Designing a nanobody against a DUF3870 protein

The target is a DUF3870 domain-containing protein from Eubacteriales, and the sequence used may be one domain of it.

Target sequence: MDYSPDTVFITGQARPAKEDAISLVHGVFYLGLIVDRKTGRIEDAQCNTILPMTDRFVHSLIVGKRLVEDMEELEKIIRSRYFALTQRALLASLKDARNQYLNLCRREEKI

The binder is a nanobody (VHH) of 113 residues, numbered sequentially along its chain, as is the target, rather than by an antibody scheme.

Starting binder: QVQLVESGGGLVQPGRSLRLSCAASGYTVRTDFNAWYRQAPGKQRELVASIRPGGYTYYADSVKGRFTISRDNGKNTVYLQMNSLKPEDTAVYYCNVNDKGYWGQGTQVTVSS

Predicted starting complex, target first:
């Protein structure tokens, strides 16, 4: 299924702790989002985790939420349901993605 | 130093209107996410409305069609026009720059007979 023309691809990144073995194997936690340009609603999501189950679970937690207005809710959901070494990285990558989305909005405002 | 000053609250009868203002200094409203929140006694603070760069807006279901958020970039001010006020709208209203974590001190809105 093709994404609506109103959507954009946004990424968020975070670096896990240097001493973490997962950090040495993966390097950077990478989150890809498809976001409705006008509303900031997350339409699709994928992380660079090893297990497809992890990607599906993260997808189920965050798709449908608004990247800006729902950030506090996203934090609560992730802290309560995503018990993985990458929890902090996922949260940081969402906030990074929010910043990238706001920068896109600023470009549309010609600033 | 960022400062946000809310004004325009008051005591009004149901069905009346109020316009809240959030005068900003230390940042530019045009370039930021600006929001109005409210907190009724004994309840958690809730998002009421927001406006983003590019002019996109959001409204909570409880206020859609009655409230309008806007901004005047020349005055560096964000507004909340509140029409058809109900007793359930009674709360302290706060403006916020969510991207920056800055909050005003709040303005009381009381809707009662």
């Amino acid at each position: 299924m093709d994404y609506s023309p109103d959507t954009v691809f946004i990424t968020g990144q975070a670096r896990p702790a240097k001493e973490d073995a997962i950090s040495l194997v993966h390097g950077v936690f990478y989150l890809g989002l498809i976001v409705d340009r006008k509303t900031g609603r997350i339409e699709d999501a994928q992380c660079n985790t090893i297990l497809p189950m992890t990607d599906r679970f993260v997808h189920s937690l965050i798709v449908g939420k608004r990247l800006v207005e729902d950030m506090e809710e996203l934090e609560k959901i992730i802290r309560s349901r995503y018990f993985a070494l990458t929890q902090r990285a996922l949260l940081a990558s969402l906030k990074d993605a929010r910043n990238q989305y706001l920068n896109l909005c600023r470009r549309e405002e010609k600033i | 130093q960022v400062q946000l000053v809310e004004s325009g609250g008051g005591l009004v009868q149901p069905g009346r209107s109020l316009r809240l203002s959030c005068a900003a200094s230390g940042y530019t409203v045009r370039t930021d996410f600006n929001a109005w929140y409210r907190q009724a006694p004994g309840k958690q603070r809730e998002l009421v409305a927001s406006i983003r760069p590019g002019g996109y807006t959001y409204y909570a279901d409880s206020v859609k069609g009655r409230f309008t958020i806007s901004r005047d970039n020349g005055k560096n001010t964000v507004y909340l026009q509140m029409n058809s006020l109900k007793p359930e709208d009674t709360a302290v209203y706060y403006c916020n720059v969510n991207d920056k974590g800055y909050w005003g001190q709040g303005t009381q809105v009381t809707v009662s007979s």

The site on the target combines helical residues, including E72, R98, Y101, L102, C105, R106 and E108, with loop residues, including K38, T39, R66, V68, E69 and E109 to I111. All structures and binding effects here are computed estimates, untested by experiment. Every change is made in the binder, and each mutant is built on and compared with the current lead, initially the starting design.

Problem: If R52I were made, would you predict a stronger or weaker binder?

Solution: Much weaker, by prediction. R52 in CDR2 forms a salt bridge with target E69, hydrogen bonds to the backbone of K38 and packs against Y101. Isoleucine is short and nonpolar, so it can supply neither polar interaction. The mutant cannot be placed reliably on the target, which suggests that arginine's reach and charge anchor this loop.

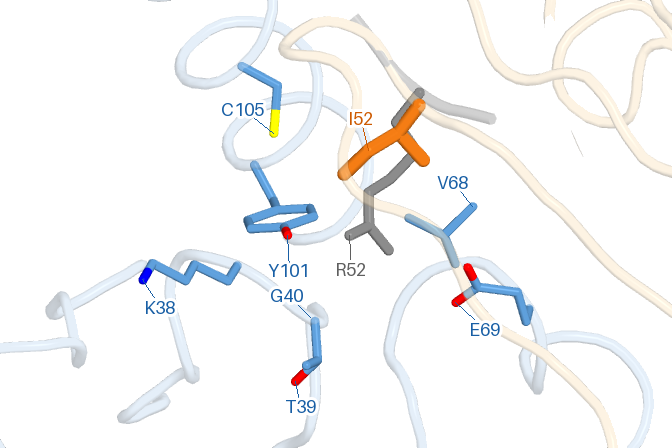
R52I near target K38, E69 and Y101, with the old side chain gray, the new one orange and target residues blue. In every panel, a dashed line is a polar contact in that particular model; some don't hold up in repeat predictions, and the text doesn't count them.

Problem: Does F33L+S50A+Y56W leave predicted binding better or worse than in the current lead?

Solution: Far worse, with no dependable model of the complex. In the lead, F33 in CDR1 rests on target V68 and E69. In CDR2, S50 hydrogen bonds to E69, while Y56 lies against K38 and hydrogen bonds to E108. Alanine and tryptophan both lack the hydroxyl of the residue they replace, a possible cost, but the three changes cannot be judged separately.

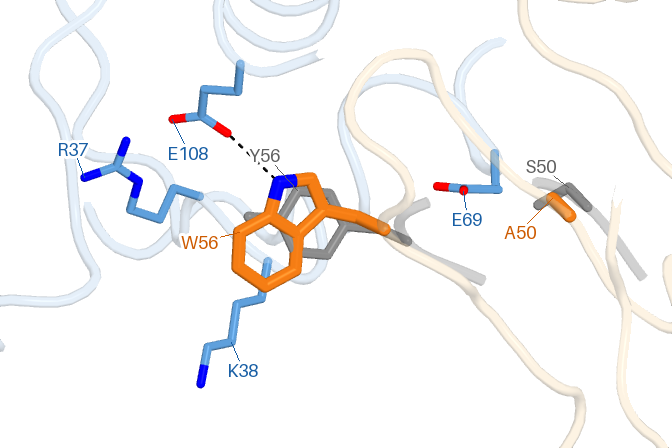
Y56W and S50A near target K38, E69 and E108.

Problem: Is R30F predicted to strengthen or weaken binding?

Solution: It is predicted to weaken it. R30 in CDR1 lies against target E109 and I111. Phenylalanine might suit the isoleucine, but it removes a positive charge beside a glutamate. That explanation is tentative, since the mutant's position on the target is uncertain.

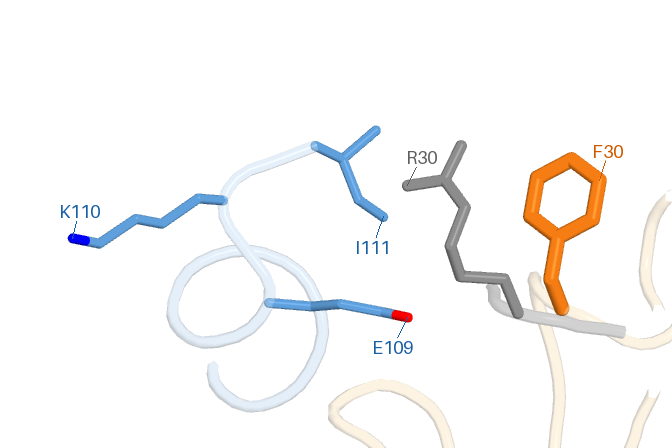
R30F near target E109, K110 and I111.

Problem: Would P53F strengthen the binder's modeled grip?

Solution: No, the predicted grip is much weaker. P53 in CDR2 sits against C105 and R106 on a target helix. Proline is compact and restricts the backbone, so a large aromatic ring may both crowd the helix and loosen the loop. No convincing bound arrangement emerges to distinguish these possibilities.

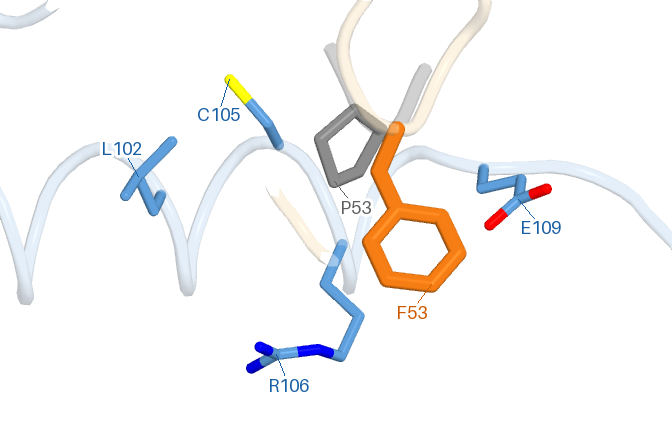
P53F near target L102, C105 and R106.

Problem: Would D99I be expected to hurt the binder's grip?

Solution: No, predicted binding holds about steady. D99 in CDR3 touches target L102 and forms a salt bridge with R106. Isoleucine gives up that bridge and packs against target R98 and L102, while binder R52 loses its hydrogen bond to the K38 backbone. The new packing may offset these losses, so the bridge appears replaceable. The lead stays as it is.

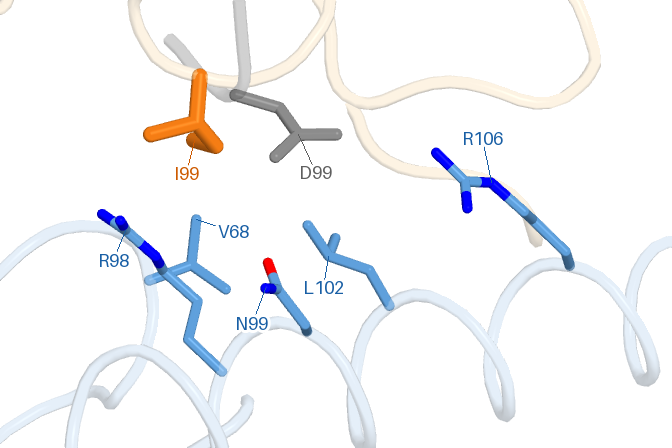
D99I near target R98, L102 and R106.

Problem: Imagine a binder differing from the current lead only by R52F. How would its predicted affinity compare?

Solution: It would be far lower, and the model finds no trustworthy fit. Phenylalanine could in principle pack against target Y101, but it cannot reproduce arginine's bonds to E69 and the K38 backbone. Together with R52I, this suggests that hydrophobic bulk is no substitute for those polar contacts.

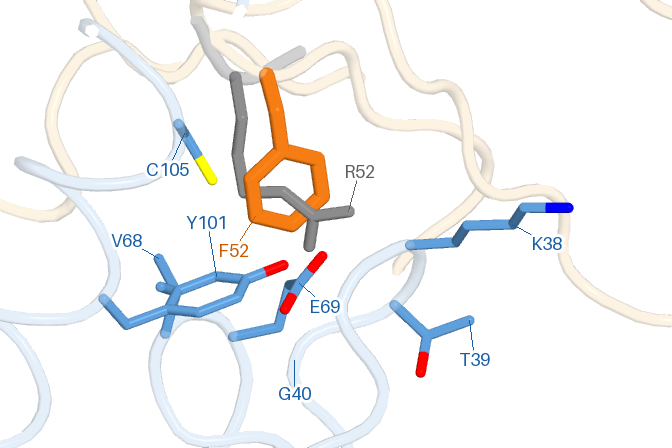
R52F near target K38, E69 and Y101.

Problem: Would you call R30K+G54F+Y56F a stronger or weaker binder in prediction?

Solution: Much weaker, with its predicted placement unresolved. Lysine keeps the charge of R30 near target E109, but Y56F removes the hydroxyl that bonds to E108. G54F adds a large ring where the CDR2 backbone comes close enough to hydrogen bond to E109. Crowding there is plausible, though no single change is isolated.

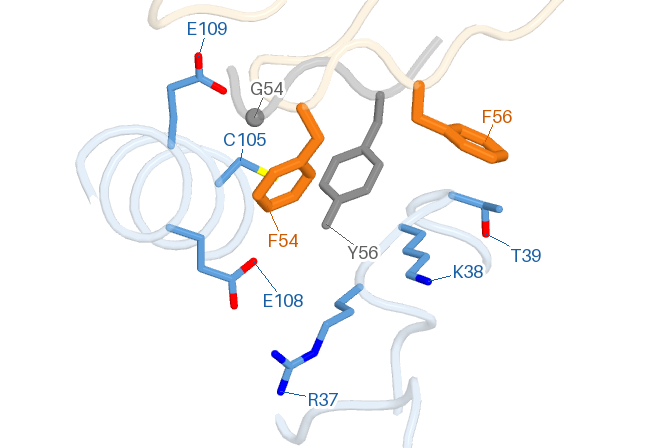
G54F and Y56F near target K38, E108 and E109.

Problem: Tell me whether T31W makes modeled binding better or worse than in the current lead.

Solution: Better, in the model. T31 in CDR1 hydrogen bonds through its backbone to target R106 and touches I111. Tryptophan keeps that bond and trades the I111 contact for packing against R106, E109 and K110. Its broad ring probably suits the long carbon stems of these charged side chains. Elsewhere, binder N98 gains contact with target V68, while binder R52 and Y58 lose their packing against Y101 and E69, respectively. T31W is carried forward.

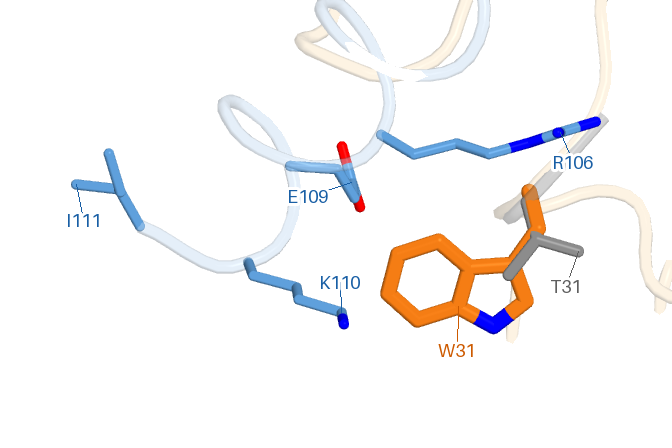
T31W near target R106, E109, K110 and I111.

Problem: Is D32N predicted to strengthen or weaken binding?

Solution: Neither; predicted binding stays about the same. D32 in CDR1 forms a salt bridge with target R106, whereas neutral asparagine only grazes it. Binder D99 also loses contact with target L102. These losses do not explain the even result, except to suggest that the bridge contributes little overall. The lead keeps D32.

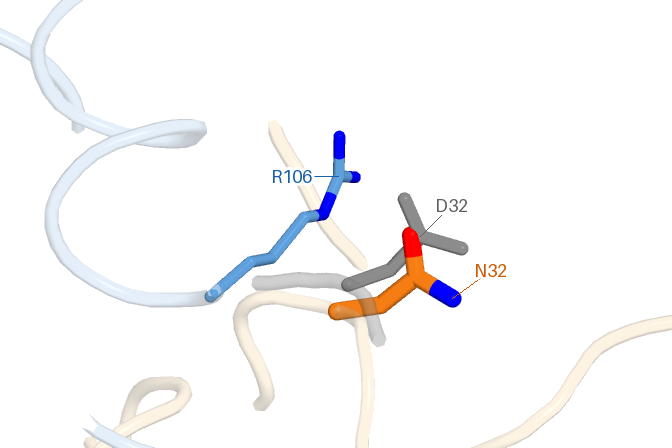
D32N beside target R106.

Problem: Would S50R be expected to strengthen the grip on the target?

Solution: No, it greatly weakens the predicted grip and leaves the complex poorly defined. S50 hydrogen bonds to target E69, so a positive charge might seem attractive. However, binder R52 already pairs with that glutamate, and another long cation may crowd the space and repel its neighbor.

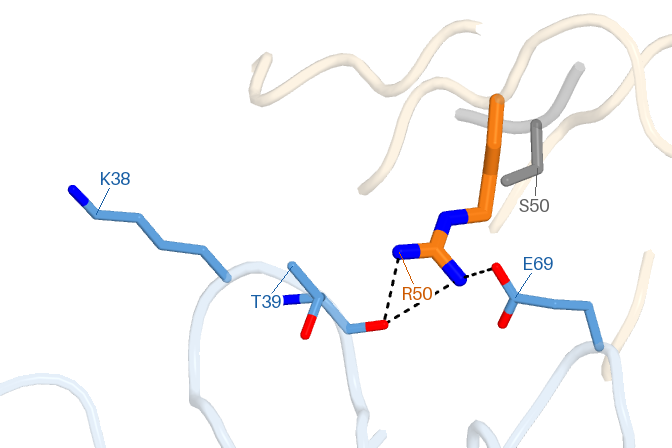
S50R near target K38, T39 and E69.

Problem: Would F33L+D99G+K100Q hurt the modeled grip?

Solution: No, it is predicted to improve it. L33 keeps phenylalanine's contacts with target V68 and E69. In CDR3, G99 surrenders the R106 salt bridge and L102 packing, and only brushes the target. K100 placed a positive charge near target R106, whereas neutral Q100 packs against target R98. Binder N98 leaves V68 to touch L102 and hydrogen bond through its backbone to target R98, and framework Y37 gains a hydrogen bond to the E69 backbone.

Less repulsion and a more flexible CDR3 may let the binder settle more closely, but the credit belongs to the group. All three changes join T31W in the lead. The presence of F33L here hints that S50A or Y56W caused the earlier triple mutant's trouble, although the backgrounds differ.

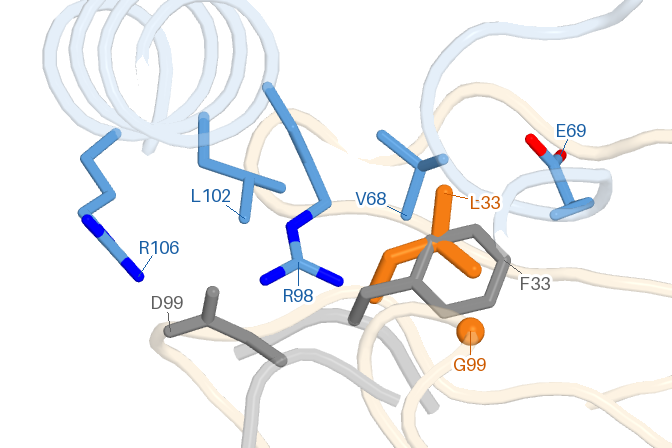
F33L and D99G near target V68, E69, R98, L102 and R106.

Problem: Imagine the current lead with only D32N added. How would its computed affinity compare?

Solution: Its computed affinity is higher. This time asparagine replaces the salt bridge with a hydrogen bond to target R106, and binder R52 regains a hydrogen bond to the K38 backbone. The same change made little difference earlier, so its value depends on its surroundings. Perhaps removing the charges at binder positions 99 and 100 lets a neutral partner sit better against R106. D32N is carried forward.

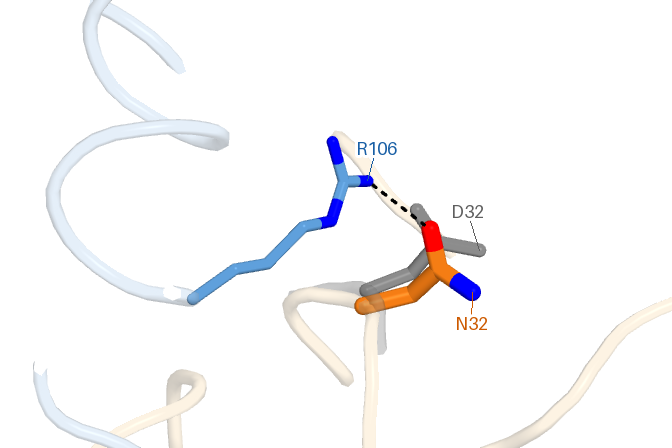
D32N beside target R106.

Problem: If L33K+N98Y+G99V were made, would you expect a stronger or weaker binder?

Solution: Much weaker, by prediction, and without a credible bound structure. In the lead, L33 packs against target V68 and E69, binder N98 touches L102, and the backbones of N98 and G99 both hydrogen bond to target R98. Lysine may bury a charge beside V68, and the bulkier CDR3 residues may displace those backbone bonds. Their individual effects remain unknown.

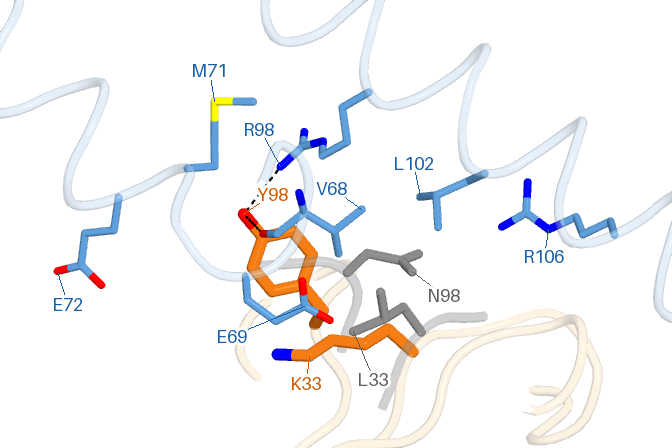
N98Y and L33K near target V68, E69, R98 and L102.

Problem: Does R30K+L33Y+N98P leave predicted binding better or worse than in the current lead?

Solution: Worse, by prediction. R30 in this lead forms a salt bridge with target E109, hydrogen bonds to the K110 backbone and touches I111, while lysine merely packs against E109. Y33 keeps the V68 and E69 contacts, reaches target Y101 and L102, and hydrogen bonds to Y101. P98 lies against V68 and E69, giving up asparagine's L102 contact and backbone bond to target R98.

Binder R52 also shifts from target T39 toward the R37 backbone and E108, and framework L47 loses contact with R66. The new contacts apparently fail to repay the lost ones, though no change can be blamed alone.

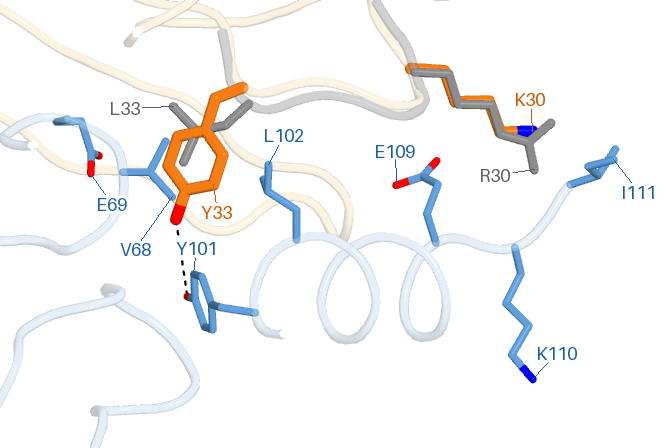
L33Y and R30K near target V68, E69, Y101, L102 and E109.

Problem: Is Y56L predicted to strengthen or weaken binding?

Solution: Neither; predicted binding is about equal. Y56 in this lead packs against target K38 but no longer bonds to E108. Leucine preserves the packing, suggesting that a nonpolar surface against the lysine's stem is enough here. The lead keeps Y56.

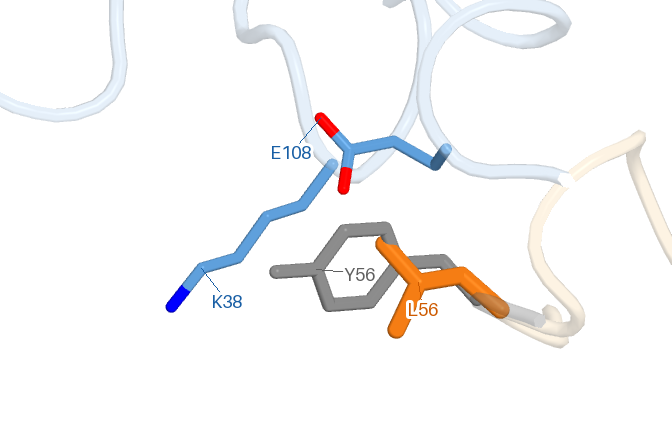
Y56L near target K38 and E108.

Problem: Would S50N+G54S+Y58W strengthen the computed grip?

Solution: No, the computed grip is much weaker. Within CDR2, N50 retains the hydrogen bond to target E69 but loses serine's packing there. S54 exchanges glycine's backbone bond to E109 for backbone bonds with C105 and K110, and touches C105 and E108. W58 only skims T39 and R66, whereas tyrosine packed against R66. Binder R30 and W31 both lose their packing against E109, and R30 loses its bond to the K110 backbone. Together, the changes seem to disturb the fit of CDR1 as well as CDR2.

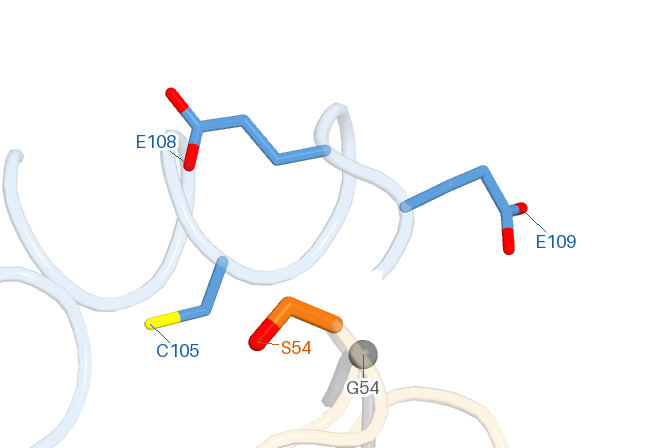
G54S near target C105, E108 and E109.

The best design overall is T31W+D32N+F33L+D99G+K100Q. It is predicted to bind far better than the starting design, and its modeled interface is well defined.

Final binder: QVQLVESGGGLVQPGRSLRLSCAASGYTVRWNLNAWYRQAPGKQRELVASIRPGGYTYYADSVKGRFTISRDNGKNTVYLQMNSLKPEDTAVYYCNVNGQGYWGQGTQVTVSS

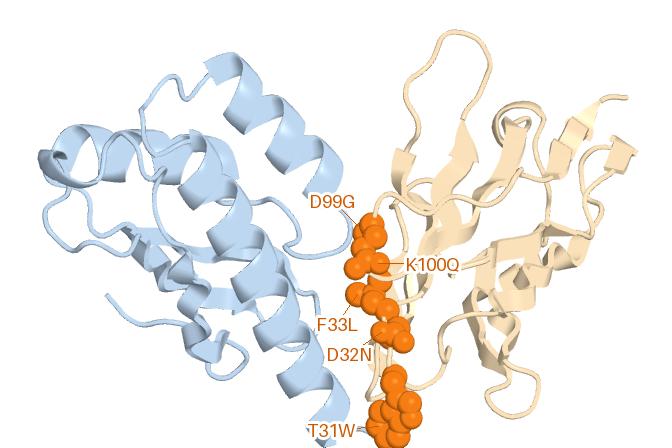
The final complex, with the target pale blue, the binder pale orange and side chains that differ from the start shown as orange spheres.

The predictions favor a binder that surrounds target E69, with arginine at 52, a small hydrogen-bonding serine at 50 and leucine at 33, which also covers V68. Along the target's stretch from C105 to I111, they favor arginine at binder position 30, tryptophan at 31, compact proline at 53 and, less certainly, glycine at 54. Neutral asparagine at 32 suits target R106 once the accompanying changes at 33, 99 and 100 are present.

In CDR3, the favored combination is the uncharged N98, G99 and Q100, with backbone bonds to target R98. Framework Y37, R45, R71 and W103 add polar contacts with target E69, E72 and E109, though these positions were never varied, and position 56 accepts tyrosine or leucine against target K38. The predictions argue against hydrophobic replacements for binder R30 or R52, a large ring at 53 and a second arginine at 50. They also caution against adding bulk at 54, 98 or 99 in the combinations tried, and against assuming that every salt bridge must be kept.